# Tracing substitutions in a nanobody designed against a response regulator

The target was a response regulator from Sphingomonadales.

Target sequence: MTRVFIVEDEFLIAMEMESVVRDLGHECVGTADDLETALSRASAEIDVALVDVNLADGATGPVVGARLAQEFGAEVIFVTANPAQLGDGVDGALGAVEKPVSLTILKDVLNYLMAVRRGENPSPPEQLRLFDQS

Starting nanobody, numbered sequentially rather than by an antibody scheme: EVQLVESGGGLVQAGGSLRLSCAASGFTFSDAISDWYRQAPGKQRVVVASIMEDGSTNYSNSVKGRFTISRDNAKNTVYLQMNSLKPEDTAVYYCAALVLPEETNRLKLYWGQGTQVTVSS

Predicted structure:
Amino acid sequence: MTRVFIVEDEFLIAMEMESVVRDLGHECVGTADDLETALSRASAEIDVALVDVNLADGATGPVVGARLAQEFGAEVIFVTANPAQLGDGVDGALGAVEKPVSLTILKDVLNYLMAVRRGENPSPPEQLRLFDQS
Amino acid sequence: EVQLVESGGGLVQAGGSLRLSCAASGFTFSDAISDWYRQAPGKQRVVVASIMEDGSTNYSNSVKGRFTISRDNAKNTVYLQMNSLKPEDTAVYYCAALVLPEETNRLKLYWGQGTQVTVSS
């Protein structure tokens, strides 16, 4: 069971993501719609964070993602219509998926993250752009 | 090398004002999201104000109407004007910026060392 934190300012999108997380047998430990709320609700119990770049307070998602990875140890995936805003990546974050995100893609991404956390060497889904270039 | 250096902290009486400065080297603030954070004793570091690349700003509810974040591109400096200070504003204040350095093309969050603000009652 993976504990997932969702940072998304569109209510229906956040609900849909939360529903997918639960359908996969994972736990949604919280949601947030801006930088201040994300940081106030964050905790060390977060395993994975799904973070949109554009939030209710502007394009603060990359700051949220960097803080969650560096200070809370979360595996951060950006879910965004604007992947160009991330350059080649955000330091500490794992990768990005471009919106619109189907139910199947989100399932594939979460299943990939579970396998990586178990120490397996899975193939990443095509829709997931990993930031690290080893 | 990216560096952020805060200044302007100090001791002030309640109701007073202070202006914090954050001077940057190694990047241009107009290309970065910049924030002021504060950390009170025994508490987590929380955001108080943000300024976007396009100049738009956001504030936490606890400081809205009292604090103003601004940027001077000619001096490559971000400011936090703090008015109507209260004892609960006592904290170490940190400047941070999300920067895309030329060397890596990867966004990285950089921090200053902090400046102490103490508001006496």
């Amino acid at each position: 069971m993976t504990r997932v934190f969702i940072v998304e300012d569109e209510f229906l999108i956040a609900m849909e993501m939360e529903s997918v997380v639960r359908d996969l047998g994972h736990e949604c430990v919280g949601t947030a719609d801006d930088l201040e709320t994300a940081l106030s609700r964050a905790s060390a119990e977060i395993d994975v964070a799904l973070v949109d770049v554009n939030l209710a307070d502007g394009a603060t998602g990359p700051v949220v993602g960097a803080r969650l990875a560096q200070e809370f140890g979360a595996e951060v995936i950006f879910v965004t219509a604007n992947p160009a805003q991330l350059g080649d990546g955000v330091d500490g974050a794992l990768g990005a998926v471009e919106k619109p995100v189907s139910l199947t893609i989100l399932k594939d991404v979460l299943n990939y993250l579970m396998a990586v956390r178990r120490g397996e060497n899975p193939s990443p889904p095509e829709q997931l752009r990993l930031f690290d270039q080893s | 090398e990216v560096q952020l250096v805060e200044s302007g902290g100090g001791l002030v009486q309640a109701g007073g004002s202070l202006r914090l400065s954050c001077a940057a080297s190694g990047f241009t603030f107009s290309d970065a999201i910049s924030d002021w954070y504060r950390q009170a004793p025994g508490k987590q570091r929380v955001v108080v104000a943000s300024i976007m690349e396009d100049g738009s700003t956001n504030y936490s509810n606890s400081v809205k109407g009292r604090f103003t974040i601004s940027r001077d591109n000619a001096k490559n400096t971000v400011y936090l004007q703090m008015n109507s200070l209260k004892p609960e504003d006592t904290a170490v204040y940190y400047c941070a910026a999300l920067v895309l350095p030329e060397e890596t093309n990867r966004l990285k969050l950089y921090w200053g060392q902090g400046t102490q603000v103490t508001v006496s009652s």

All structures and binding changes described here were computed predictions, not measurements.

## Trial 1: p.Met52Leu

The binder's Met52, in CDR2, rested against target Thr60. With p.Met52Leu, the predicted hold on the target was tighter, and this variant became the template, the design on which further substitutions were made.

Leu52 lay against target Gly58 and, in later models, Thr60 as well. Both side chains are nonpolar, but the shorter, branched leucine may have fitted better where this target loop meets a helix.

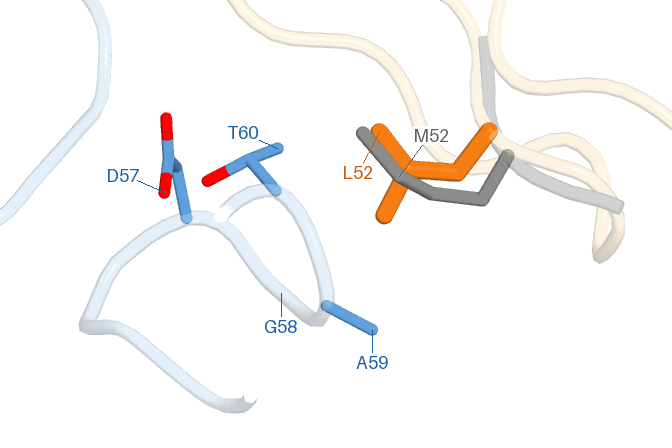
The p.Met52Leu site beside target Asp57 to Thr60, with the old side chain gray, the new one orange and target residues blue. In every panel, a dashed line is a polar contact in that particular model; the discussion ignores those that don't recur across predictions.

## Trial 2: p.Leu98Gly

Leu98, in the binder's CDR3, sat against Pro62 and Val63 of a target helix. Introducing p.Leu98Gly greatly loosened the template's predicted grip, so leucine stayed.

The variant could not be placed reliably on the target. Glycine has no side chain, so the substitution probably uncovered a hydrophobic patch, and it may also have made CDR3 floppier.

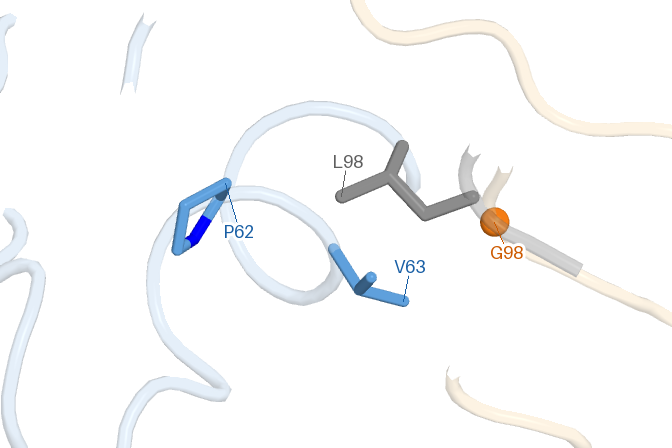
The p.Leu98Gly site with target Pro62 and Val63.

## Trial 3: p.Ser50Lys

The binder's Ser50, in CDR2, only grazed target Leu35. The p.Ser50Lys variant was predicted to be a weaker binder than the template and was set aside.

Lys50 reached target Leu35, Asp57 and Thr60, forming a salt bridge with Asp57, and binder Tyr37 gained contact with target Arg67. However, binder Asn58 lost its hydrogen bond to the Asp57 backbone. That loss, or the cost of burying lysine's charge, may have outweighed the new contacts.

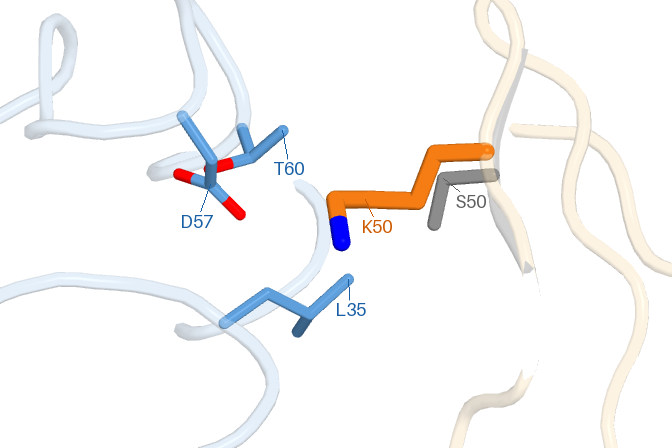
The p.Ser50Lys site with target Leu35, Asp57 and Thr60.

## Trial 4: p.Asn105Arg

Asn105, in the binder's CDR3, lay against target Asp88, held by a hydrogen bond between their backbones and by side-chain hydrogen bonding. When modeled, p.Asn105Arg appeared to enhance binding, and it joined the template.

Arg105 kept the packing and the backbone bond but gave up the side-chain bond. These contacts did not explain the gain.

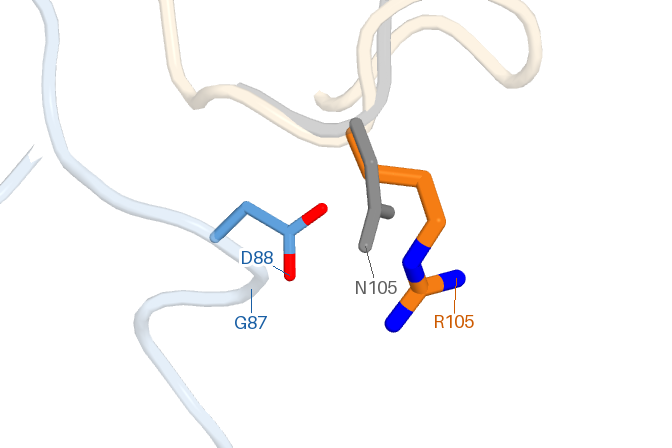
The p.Asn105Arg site with target Gly87 and Asp88.

## Trial 5: p.Leu52Lys

The binder's Leu52 touched target Gly58 and Thr60. Next to the template, the p.Leu52Lys variant was predicted to bind far worse, and it was dropped.

No dependable binding arrangement emerged. Lysine is long and flexible like the original methionine but ends in a charge, which suggested that this spot preferred a nonpolar side chain.

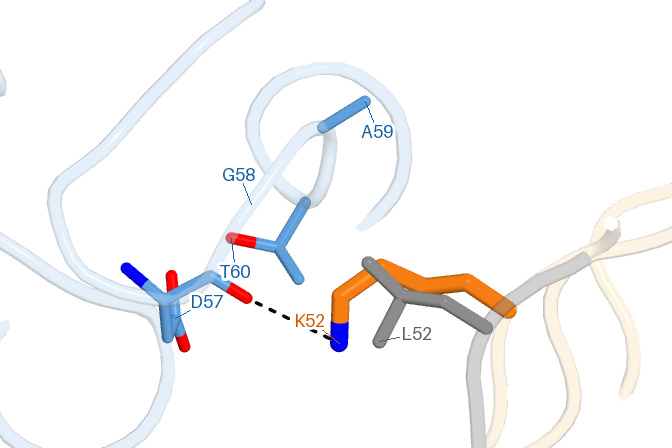
The p.Leu52Lys site with target Asp57 to Thr60.

## Trial 6: p.Asn58Tyr

Asn58, in the binder's CDR2, leaned on target Asp57 and hydrogen-bonded to its backbone. In this binder, p.Asn58Tyr sharply reduced predicted binding, so asparagine was retained.

The variant's position on the target was uncertain. A bulky aromatic ring probably could not reproduce the close hydrogen bond made by asparagine's small amide.

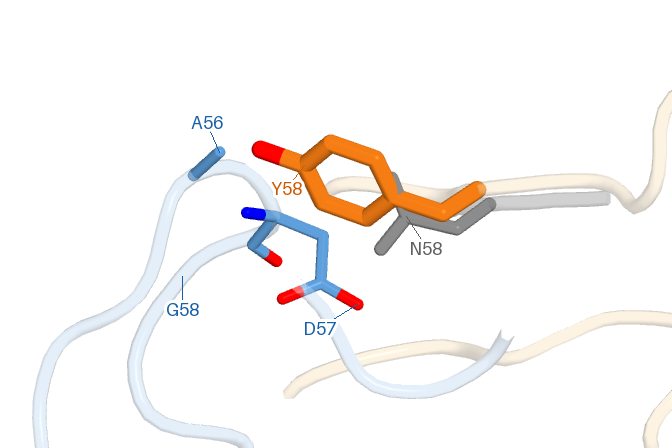
The p.Asn58Tyr site with target Ala56, Asp57 and Gly58.

## Trial 7: p.Arg106Phe/p.Leu107Met/p.Lys108His

In the binder's CDR3, Arg106 touched target Asp88 and hydrogen-bonded to the Asp132 backbone. Binder Leu107 contacted target Leu86 and Val90 and paired its backbone with Gly89 and Asp91, while binder Lys108 lay against Asp91. With p.Arg106Phe/p.Leu107Met/p.Lys108His, the predicted hold was neither clearly tighter nor looser, and the template stood.

Phe106 spread over target Asp88 to Asp91 and Phe131, Met107 touched target Pro62 and Val90, and His108 added a hydrogen bond to Asp91. The backbone pairing survived and perhaps mattered more than these side chains, although opposing effects could have canceled.

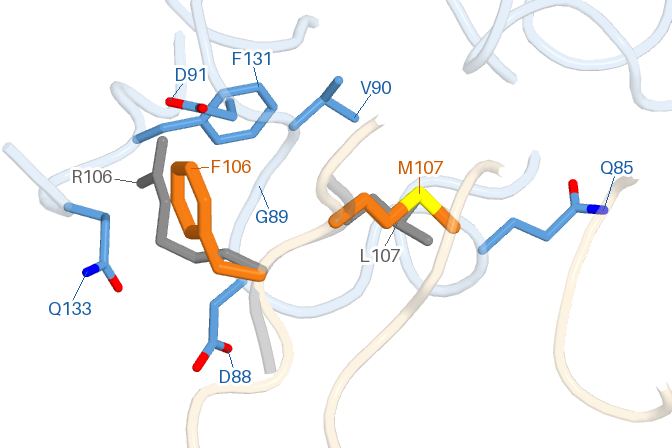
The p.Arg106Phe/p.Leu107Met sites with target residues including Asp88 to Asp91 and Phe131.

## Trial 8: p.Ile33Gln/p.Glu102Pro/p.Thr104Ser

The binder's Ile33, in CDR1, touched target Val63. In CDR3, Glu102 had no lasting target contact and Thr104 just brushed target Asp88. Grafting p.Ile33Gln/p.Glu102Pro/p.Thr104Ser onto the template improved its predicted grip, and all three were carried forward.

Gln33 reached target Thr60 as well as Val63, whereas Pro102 and Ser104 made no consistent contact. Glutamine's longer reach may have helped, or proline may have stiffened CDR3, but no single substitution could be credited.

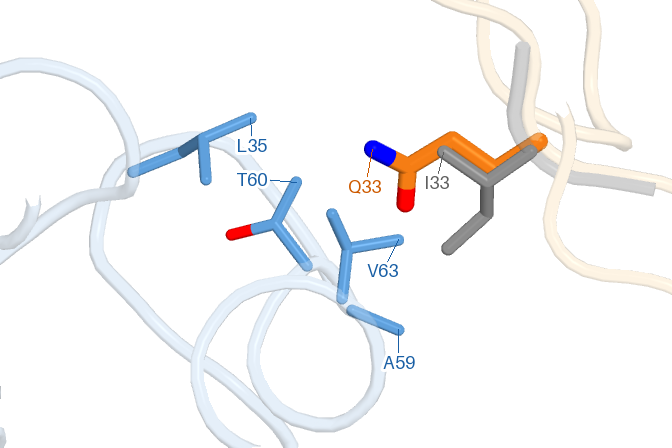
The p.Ile33Gln site with target Leu35, Ala59, Thr60 and Val63.

## Trial 9: p.Leu107Trp

The binder's Leu107 nestled against target Leu86 and Val90, with backbone hydrogen bonds to Gly89 and Asp91. The p.Leu107Trp variant was a weaker binder than the template in the prediction and was not kept.

Trp107 preserved those contacts and added a hydrogen bond to the backbone of target Gln85, but binder Leu52 lost touch with target Thr60. The large ring may have shifted the binder at the expense of CDR2.

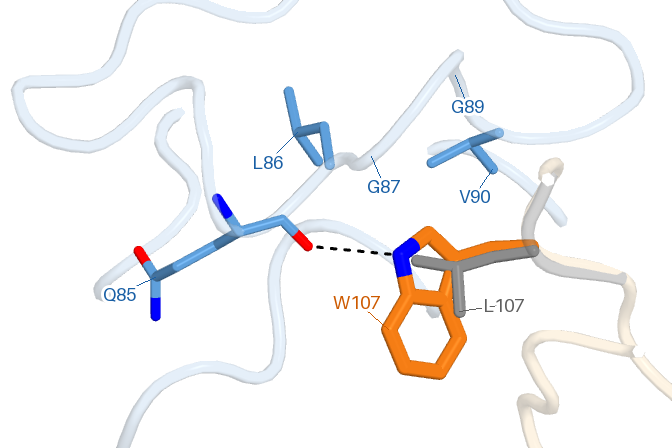
The p.Leu107Trp site with target residues including Gln85, Leu86 and Val90.

## Trial 10: p.Gln33Leu/p.Pro102Glu/p.Arg105Asn

Binder Gln33 touched target Thr60 and Val63, binder Pro102 had no stable target partner, and binder Arg105 met target Asp88 through packing, a backbone hydrogen bond and, in this template, a salt bridge. Once modeled, p.Gln33Leu/p.Pro102Glu/p.Arg105Asn appeared to impair binding severely, and the set was discarded.

Leu33 kept the same partners, and Glu102 had none. Asn105 still touched and hydrogen-bonded to Asp88 but lacked the backbone pairing and salt bridge, while binder Leu52 traded target Thr60 for Ala59. Reversing trial 4 plausibly contributed, though the three effects could not be separated.

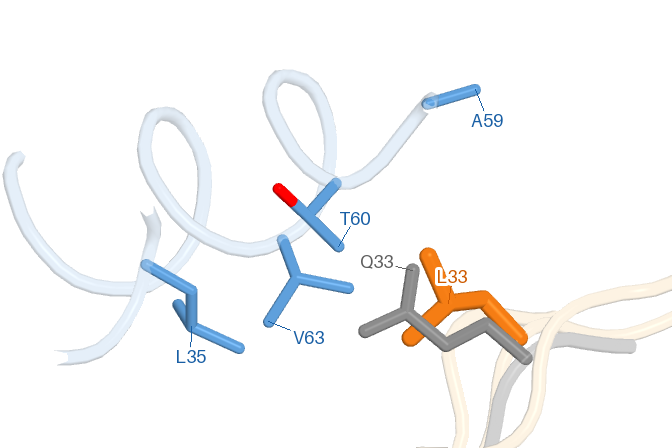
The p.Gln33Leu site with target Leu35, Ala59, Thr60 and Val63.

## Trial 11: p.Arg105His

The binder's Arg105 lay against target Asp88, sharing a salt bridge and a backbone hydrogen bond with it. Compared with the template, the p.Arg105His variant was predicted to bind about equally well, and arginine remained.

His105 kept only the packing. The salt bridge therefore seemed dispensable, making charge alone an unlikely explanation for arginine's advantage over asparagine.

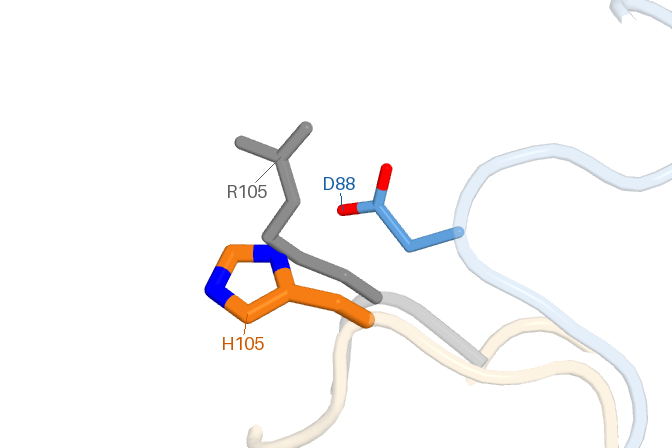
The p.Arg105His site with target Asp88.

## Trial 12: p.Leu107His

The binder's Leu107 contacted target Leu86 and Val90 while its backbone paired with Gly89 and Asp91. Here, p.Leu107His did not appreciably alter predicted binding, so leucine stayed.

His107 lost the Leu86 contact, kept Val90 and the backbone pairing, and added a hydrogen bond to the Gly89 backbone. Together with the methionine and tryptophan results, this suggested that moderate size mattered more here than strict hydrophobicity.

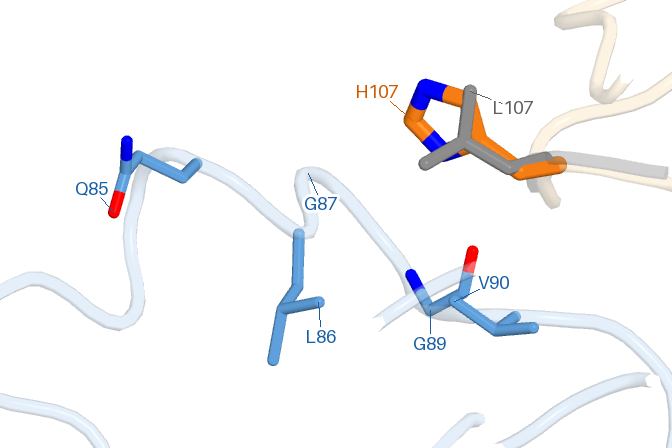
The p.Leu107His site with target residues including Leu86, Gly89 and Val90.

## Trial 13: p.Arg106Thr

In this template, binder Arg106 touched target Gly89, formed a salt bridge with Asp91 and hydrogen-bonded to the Asp132 backbone. After p.Arg106Thr, the computed hold was about as tight as before, and the template was unchanged.

Thr106 lost both polar links and rested on target Gly89 and Val90. Such links may have been worth little, since water competes for charged groups on a protein's surface.

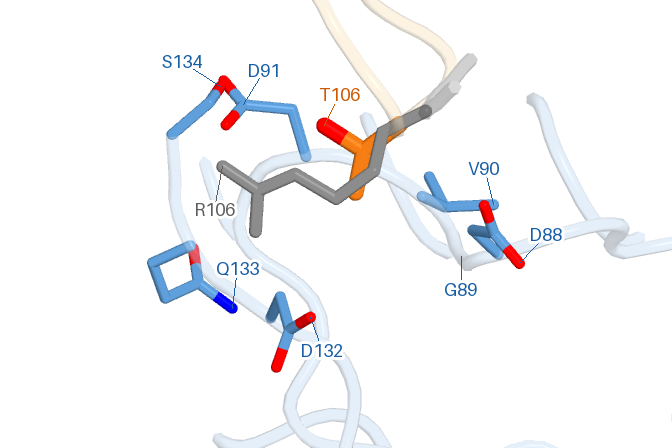
The p.Arg106Thr site with target Asp88 to Asp91 and Asp132 to Ser134.

## Trial 14: p.Asn58Tyr

The binder's Asn58 still touched target Asp57 and hydrogen-bonded to its backbone. Placing p.Asn58Tyr on the template, which now carried the substitutions from trial 8, greatly loosened its predicted grip, and asparagine was kept.

As in trial 6, no trustworthy placement was found. Seeing this in two backgrounds strengthened the inference that the Asp57 loop suited a small hydrogen-bonding partner.

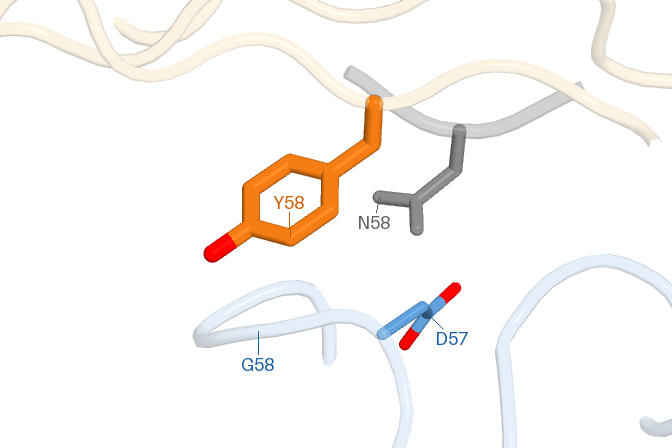
The p.Asn58Tyr site with target Asp57 and Gly58.

## Trial 15: p.Leu52Asn

The binder's Leu52 sat against target Gly58 and Thr60. The p.Leu52Asn variant was computed to be a weaker binder than the template and was not adopted.

Asn52 exchanged that packing for a hydrogen bond to the backbone of target Asp57. Because asparagine is close to leucine in size, the result pointed to nonpolar packing as the useful feature, consistent with the lysine trial.

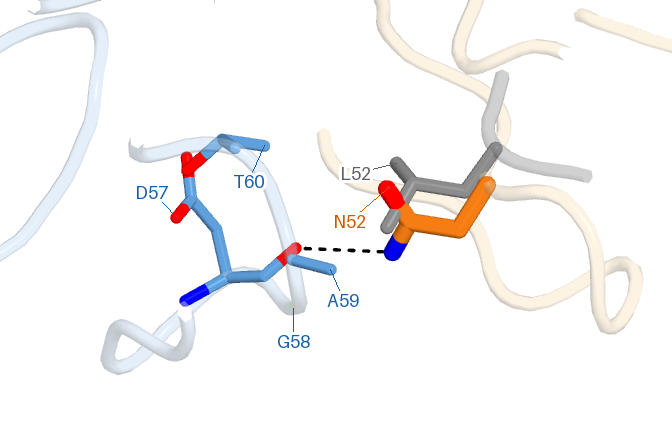
The p.Leu52Asn site with target Asp57 to Thr60.

## Trial 16: p.Phe29Val

Phe29, in the binder's CDR1, made no persistent contact with the target. In the model, p.Phe29Val appeared to enhance binding, and it entered the template.

Val29 made no persistent contact either, so the interface offered no explanation. An indirect effect on the shape of CDR1 was one possibility.

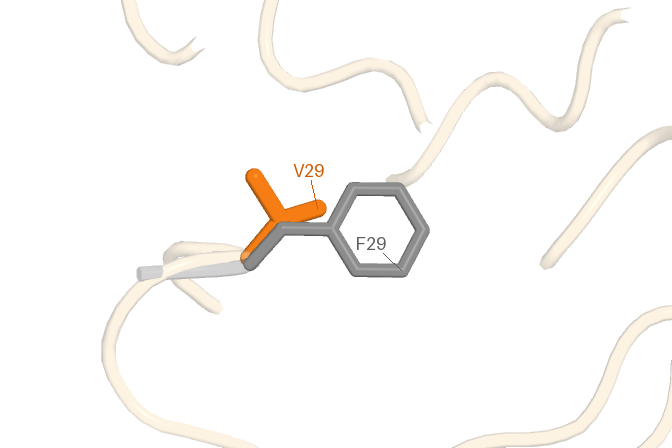
The p.Phe29Val site, with no target residue near enough to be drawn.

## The final design and what the target favored

The best design came from trial 16 and carried p.Phe29Val/p.Ile33Gln/p.Met52Leu/p.Glu102Pro/p.Thr104Ser/p.Asn105Arg. It was predicted to bind far better than the starting nanobody, with a confidently modeled interface.

Final sequence: EVQLVESGGGLVQAGGSLRLSCAASGFTVSDAQSDWYRQAPGKQRVVVASILEDGSTNYSNSVKGRFTISRDNAKNTVYLQMNSLKPEDTAVYYCAALVLPPESRRLKLYWGQGTQVTVSS

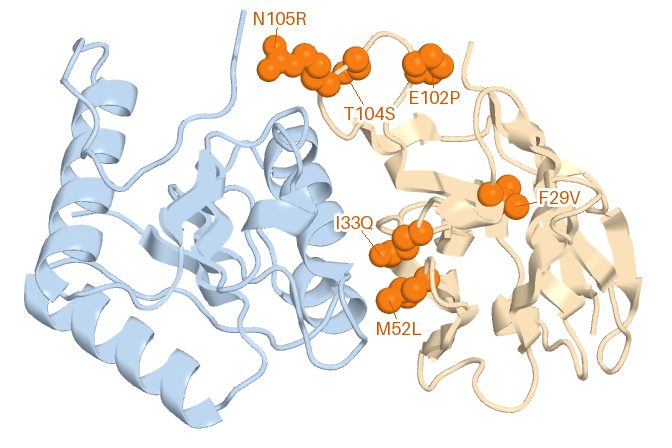
The whole final complex, with the target pale blue, the binder pale orange and side chains that differ from the start as orange spheres.

Along target Asp57 to Val63, the predictions favored a close fit from the binder: a small amide at position 58 for the Asp57 backbone, a compact nonpolar side chain at 52 for Gly58 and Thr60, and leucine at 98 for Pro62 and Val63. Binder Gln33 also sat here, but was favored only as part of a set with Pro102 and Ser104. Away from the interface, valine was preferred to phenylalanine at 29.

Along target Asp88 to Asp91, the predictions were more permissive. They favored arginine or histidine at binder position 105 and a medium-sized residue at 107 with its backbone paired to Gly89 and Asp91, while 106 and 108 tolerated the replacements tried. Binder Tyr37, Val47, Leu109 and Trp111 supplied aromatic and aliphatic contacts to the target helices around Leu35 and Arg67, but were never varied.

The predictions argued against glycine at binder position 98, tyrosine at 58, lysine at 50 or 52, asparagine at 52 and tryptophan at 107. Several of these added a hydrogen bond or salt bridge while an existing contact around target Asp57 to Thr60 was lost, and the predictions favored keeping that region's fit intact.